# Fitting a nanobody to an acidic, aromatic surface

How do you grip a surface where acidic loops sit beside aromatic rings and a helix bearing both kinds of charge? The rings invite burial, while the charges give up their water only for a good partner. That was the problem posed by our target, an Activator of Hsp90 ATPase homologue 1/2-like C-terminal domain-containing protein from Flavobacteriales.

The target sequence: MMLKRINNNSIMKESFEIKETFNAKPSEIYKAWLNSEKHAKMVDGEAECSSEEGASFTIWDGYIKGKNISLKPNEEIIQSWRTSEFNENDDDSKVIIRLKEVNDSTELTLIHSNIPEGQTQYKKGWEDHYFAPMREYFKK

The starting nanobody: EVQLVESGGGLVQAGGSLRLFCAASGFTSDDYVMAWLRQAPGKRREWVALINEEGRIKYADSVKDRFTISRDNAKNTVSLQMNSLKPEDTAIYFCARYNPMKADLWGQGTQVTVSS

This is the structural model for those sequences.
């Protein structure tokens, strides 16, 4: 038997996890994430989104697109996610947002997986363009 | 001074062609993802074409095979060749620089009007 690795074995999807604590209740973050006006203020840019499972969303003029895959109110958001930099044949990536109340704050865990190989820019993008402005948005 | 300046907009008949230019100053454009976006009257702004730091190009489905984005590093410019123009392509066209995921620098925009 010949054990030959197919060239697809050298293609490795990117993934990462970020944890951040925000000065807000899980319900505030959950609502802001799935509301067009609040999301747009949070990230200082266009957002069209909703709190309905299966609904499509777009962020920043359609640079980001996806769908709400699974929603657990105030606890978890799972979305498919792609950017204009994905290839036509790339599957959507997956974003999981988990919200855990800690005292009067929320620990948000973001898990982003199934990202096209070599597209390593998104962790910095989340940190700079989501988490940084979210710290200001939820400052009390 | 860091800026983007678009030019080349105008009035053109349906089926015609037009070439837009985006001049970058104060930074080297091939160090960034550069994009063209457009906003038609009464509509949301939408992404049209991009070219990344390595020269990889992507297009929105609505303009694929009709528009061509290109970069001239010697002139520090990004261009958009628009062929087979339709009335639906009427919009203000913007050049933008991306800093991972989000545009952080915009031009003023240039008007393109496609008449029937």
């Amino acid at each position: 038997m010949m054990l030959k690795r197919i060239n697809n074995n050298s293609i490795m999807k990117e993934s990462f996890e970020i944890k951040e604590t925000f000065n807000a209740k899980p319900s505030e973050i959950y609502k802001a994430w799935l509301n067009s006006e609040k999301h747009a203020k949070m990230v200082d840019g266009e957002a069209e989104c909703s709190s309905e499972e299966g609904a499509s969303f777009t962020i920043w003029d359609g640079y980001i697109k996806g769908k709400n895959i699974s929603l657990k109110p105030n606890e978890e958001i799972i979305q498919s996610w792609r950017t204009s930099e994905f290839n036509e044949n790339d599957d959507d990536s997956k974003v999981i947002i988990r919200l855990k109340e800690v005292n009067d704050s929320t620990e948000l865990t973001l898990i982003h997986s199934n990202i096209p190989e070599g597209q390593t820019q998104y962790k910095k993008g989340w940190e700079d363009h989501y988490f940084a402005p979210m710290r200001e948005y939820f400052k009390k | 001074e860091v800026q983007l300046v678009e030019s080349g907009g105008g009035l053109v008949q349906a089926g015609g062609s037009l070439r837009l230019f985006c001049a970058a100053s104060g930074f080297t454009s091939d160090d960034y993802v550069m994009a063209w976006l457009r906003q038609a009257p009464g509509k949301r702004r939408e992404w049209v074409a991009l070219i990344n730091e390595e020269g990889r190009i992507k297009y929105a489905d609505s303009v694929k095979d009709r528009f061509t984005i290109s970069r001239d590093n010697a002139k520090n410019t990004v261009s958009l060749q628009m062929n087979s123009l339709k009335p639906e392509d009427t919009a203000i066209y913007f050049c933008a620089r991306y800093n991972p995921m989000k545009a952080d620098l915009w031009g003023q925009g240039t008007q393109v009007t496609v008449s029937s």

Every structure here was predicted, and every binding label was computed from those structures, not measured. Numbering runs sequentially along each chain, without an antibody scheme. Each trial edited the best nanobody so far, which we will call the reference.

## Trial 1: L50Q, R56T and P100L

These edits, placed in the starting design, shifted predicted binding very unfavorably. In CDR2, Q50 hydrogen-bonded to target S84 but gave up leucine's contact with E85, and the short T56 lost arginine's bond to target N87. In CDR3, L100 lay against target K124 instead of Q121, and neighboring binder residues lost contacts too. We cannot blame any one edit.

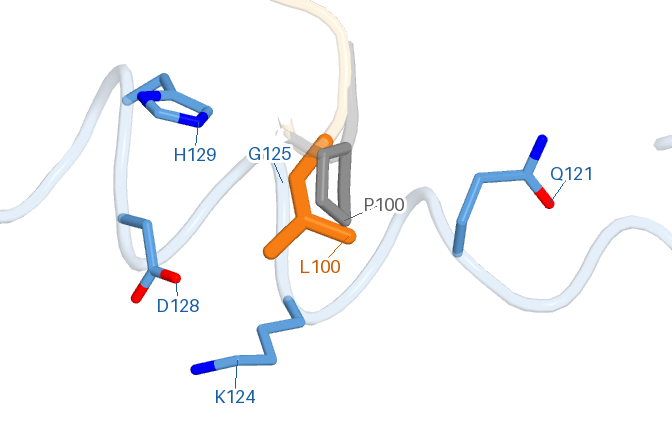
P100L, with the old side chain gray, the new one orange, and target Q121, K124, G125, D128 and H129 blue. These views use one predicted model apiece and draw its polar contacts as dashes; a bond that most other predictions lack is treated as absent in the text.

## Trial 2: I57K

The I57K mutant was classed as affinity-enhancing in the prediction. Neither isoleucine nor lysine at this CDR2 position kept a lasting hold on the target, so the contacts did not explain the gain. K57 entered the reference.

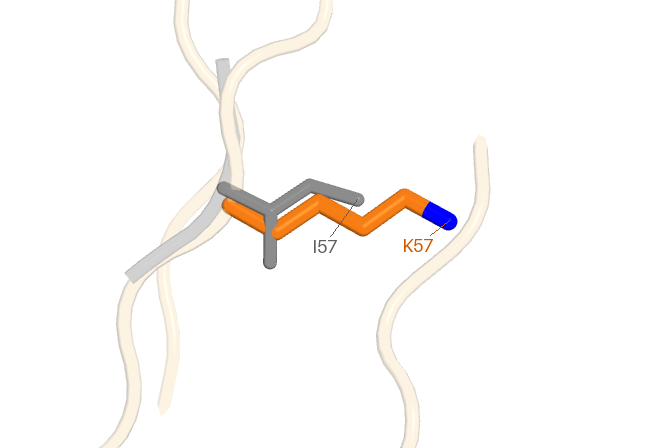
I57K, with no target residue near enough to draw.

## Trial 3: N99R

The computed outcome of N99R was a less stable complex. In CDR3, N99 had made a backbone hydrogen bond to target H129, which arginine only grazed, and binder M101 came away from target Y63. The longer side chain may have unsettled the loop, and it was not kept.

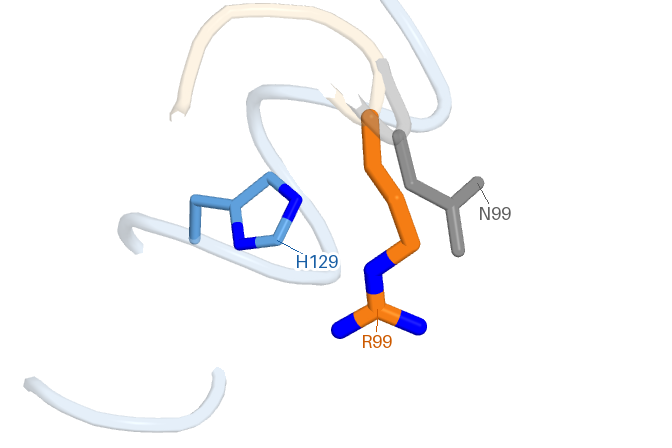
N99R beside target H129.

## Trial 4: K58N and P100E

Placed in the reference, this pair left predicted binding about where it was. In CDR2, K58 had rested on target E85 and N87, bonding to the latter; asparagine bonded instead to the target backbone at S84 and F86. E100 kept proline's contact with target K124 and its backbone bond to H129, but left Q121. The reference stood.

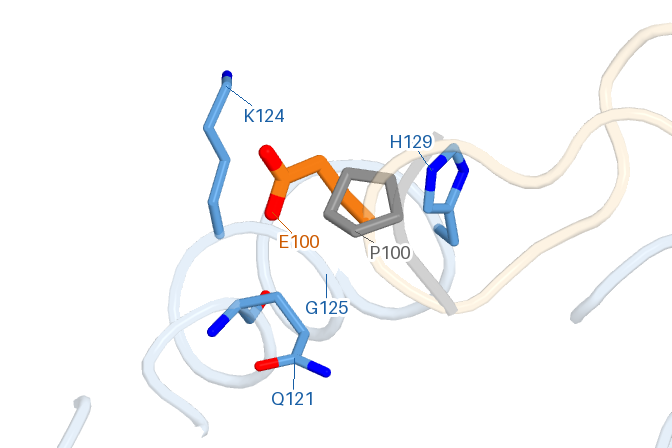
P100E with target Q121, K124, G125 and H129.

## Trial 5: K58N

Alone, K58N was classed as roughly neutral for predicted affinity. Its amide bonded to the target backbone at S84, E85 and F86, while binder R56 gained bonds to target E85 and N87. Apparently these only made up for lysine's lost contacts, and the edit was set aside.

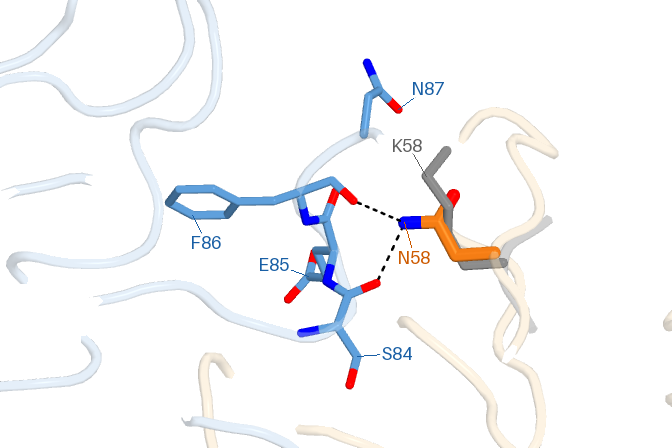
K58N with target S84, E85, F86 and N87.

## Trial 6: L50Y and P100R

The modelled outcome of this pair was a greatly destabilized complex. L50 had lain against target S84 and E85, and P100 against target Q121 and K124. The mutant could not be placed reliably, so crowding by tyrosine, or repulsion between arginine and target K124, remained guesses. Both edits were dropped.

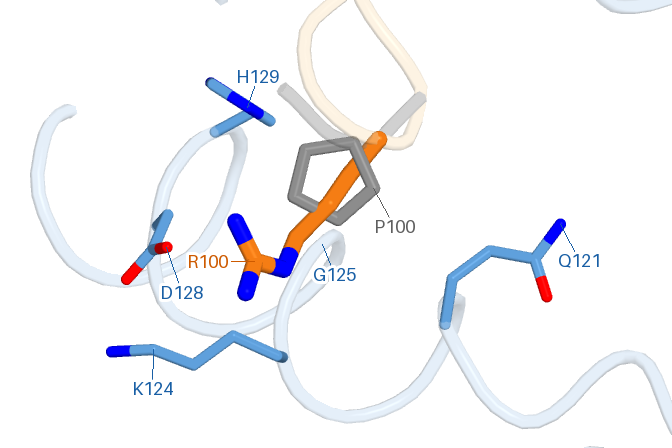
P100R with target Q121, K124, G125, D128 and H129.

## Trial 7: K58N, P100E and A103P

Introduced into the reference, these three shifted predicted binding unfavorably. N58 again found the target's loop backbone, and P103 in CDR3 reached target W60, where alanine had made no lasting contact. But E100 lacked the backbone bond to target H129 and sat near acidic D128, while binder E53 approached target E85. Those like charges plausibly outweighed the new packing, and nothing was carried forward.

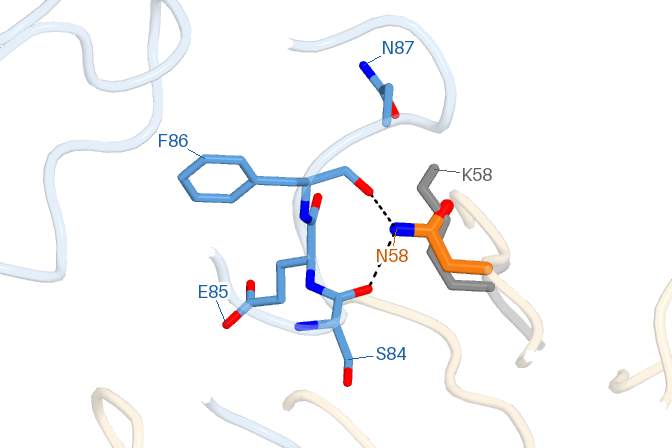
K58N alongside target S84, E85, F86 and N87.

## Trial 8: P100E

The single mutant P100E was classed as about affinity-neutral in the prediction. Glutamate stretched along the target helix, over K124, G125, D128 and H129, with a salt bridge to K124 and a hydrogen bond to H129. Why no gain? Perhaps the nearby target D128 and the cost of dehydrating a carboxylate cancelled the benefit. The reference kept proline.

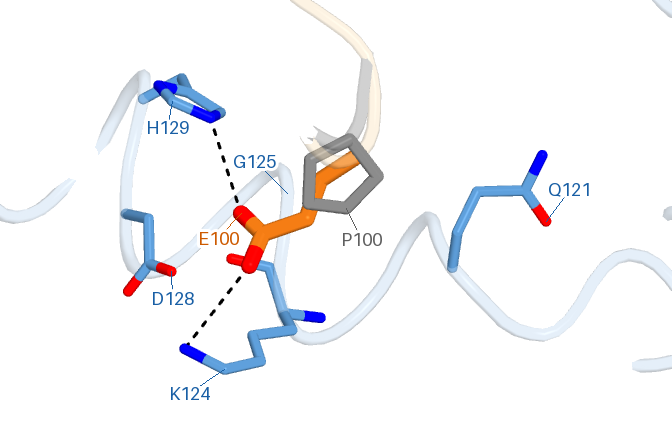
P100E with target Q121, K124, G125, D128 and H129.

## Trial 9: L50F, K58F and P100N

The predicted outcome of these edits was a far less stable complex. They replaced residues that had touched both the target's S84–N87 loop and its helix. With no trustworthy placement of the mutant, we had no new contacts to explain the loss. The set was discarded.

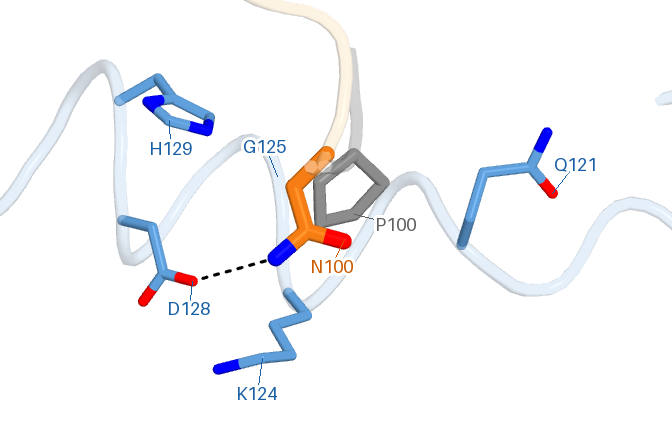
P100N with target Q121, K124, G125, D128 and H129.

## Trial 10: Y98V, P100E and A103P

These CDR3 edits, placed in the reference, shifted predicted binding favorably. V98 touched target Y63 as tyrosine had, E100 made its salt bridge to target K124 and its bond to H129, and P103 met target W60. The framework adjusted too: binder W47 left target S84, settled against G62, and exchanged its backbone-to-backbone bond with target D61 for bonds to the W60 and D61 backbone. A smaller residue at 98 and a stiffer loop may have allowed a better seating. All three edits joined the reference.

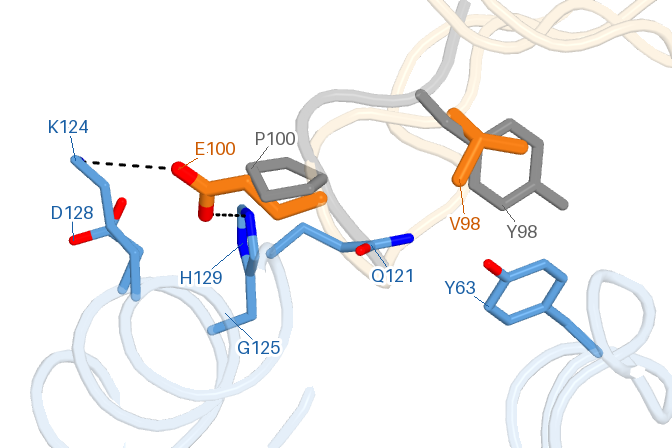
P100E and Y98V with target Y63, Q121, K124, G125, D128 and H129.

## Trial 11: E100P

The reversion E100P was classed as affinity-reducing in the prediction. Proline returned to target Q121 and bonded to H129 through the backbone, but the K124 salt bridge and the broad helix contact were gone. Notice the role of context: glutamate had been neutral in trial 8, yet it helped alongside V98 and P103. E100 stayed.

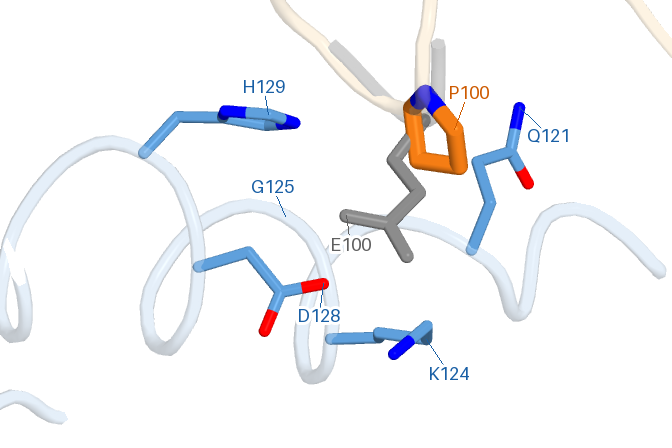
E100P with target Q121, K124, G125, D128 and H129.

## Trial 12: R56T, N99R and P103K

The computed outcome of this trio was a strongly destabilized complex. K103 still touched target W60 and added a salt bridge to target D61, and R99 retained the backbone bond to target H129. However, T56 let go of target N87, framework R44 lost its bridge to target E46, and binder E100 no longer packed against target H129. The new charge pair evidently could not compensate, and the reference stood.

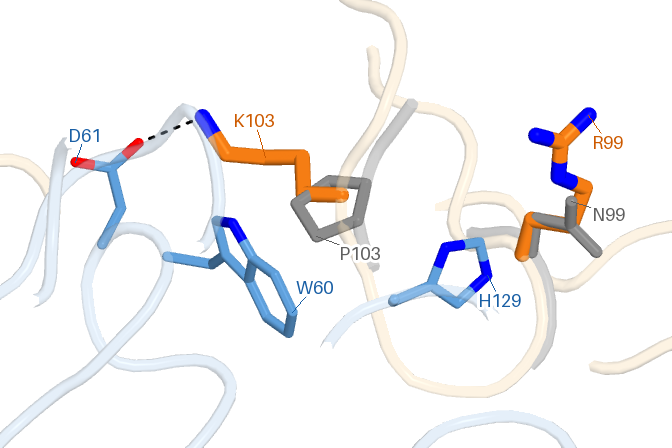
P103K and N99R with target W60, D61 and H129.

## Trial 13: L50F, N52Q and K102I

Placed in the reference, these edits shifted expected binding sharply for the worse. F50 traded target E85 for Y63, while Q52 in CDR2, like asparagine, merely brushed the target. In CDR3, I102 still lay against target W60 and H129 but lost lysine's bond to the V43 backbone, and binder M101 slipped off target W60. Either the added ring or the missing amine could have been responsible. None was kept.

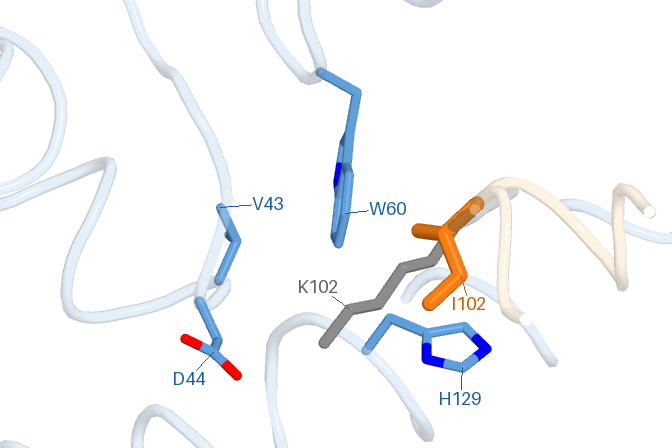
K102I with target V43, D44, W60 and H129.

## Trial 14: N52R, N99Q and P103Y

This mutant was classed as strongly affinity-reducing in the prediction. R52 gained a salt bridge to target E85, and Q99 preserved the backbone bond to target H129. But Y103 sat on target Y63 instead of W60, and binder W47 lost its bonds to the target backbone and its contact with G62. The seating reached in trial 10 seemed to have come undone, and the edits were dropped.

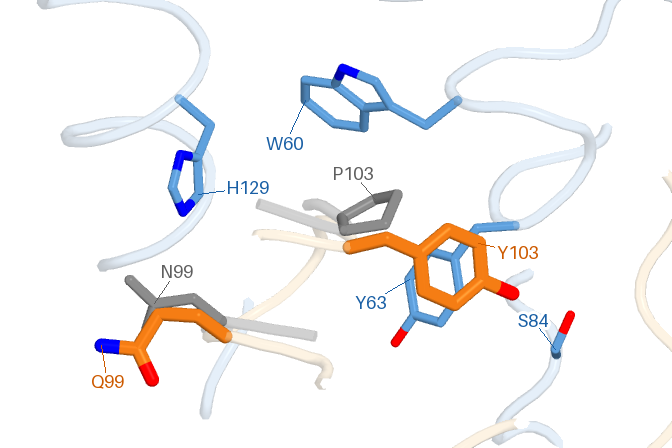
P103Y and N99Q with target W60, Y63, S84 and H129.

## Trial 15: R56K and K58N

The predicted outcome of this pair was a more stable complex. Both positions kept their hydrogen bonds to target N87 and added bonds to the target backbone, K56 at E85 and N58 at E85 and F86. Binder V33 also came to rest on target E85. Since K58N had been neutral earlier, the gain may have come from K56, from the pairing, or from N58 acting with the altered CDR3. Both edits were kept.

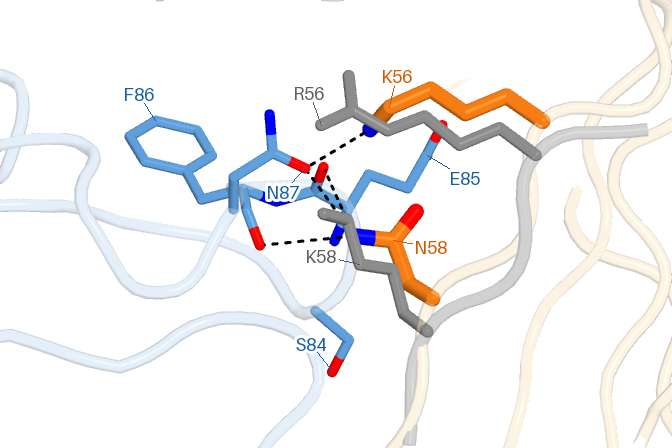
K58N and R56K with target S84, E85, F86 and N87.

## The design with R56K, I57K, K58N, Y98V, P100E and A103P

That reference was the best overall, with a confidently modelled interface and far better predicted binding than the start.

Its sequence: EVQLVESGGGLVQAGGSLRLFCAASGFTSDDYVMAWLRQAPGKRREWVALINEEGKKNYADSVKDRFTISRDNAKNTVSLQMNSLKPEDTAIYFCARVNEMKPDLWGQGTQVTVSS

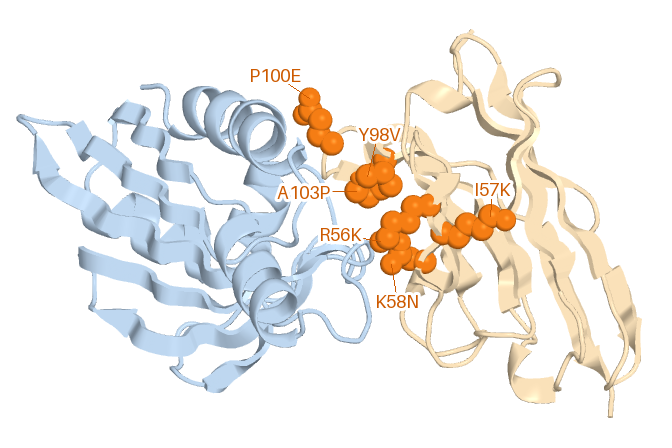
The whole final complex, with the target pale blue, the binder pale orange, and side chains that differ from the start as orange spheres.

So what did this target want? Along its helix and aromatic rings, the predictions favored a CDR3 combining compact V98, acidic E100 facing target K124, and rigid P103 on target W60. Between them, N99 bonded to target H129, hydrophobic M101 nestled among the target's aromatics, and K102 offered its amine to target V43 and D44.

At the target's S84–N87 loop, they favored the hydrogen-bond donors K56 and N58, with leucine at 50; K57 helped for reasons unseen. In the framework, basic R44, R45 and K64 paired with target acids, and W47 covered the target's W60–Y63 stretch, although these residues, like M101, were never varied.

The predictions disfavored every design that replaced L50 or lengthened N99, and those with threonine at 56 or isoleucine at 102, though only N99R was tested alone. They also argued against chasing a new salt bridge at the expense of existing packing and backbone hydrogen bonds.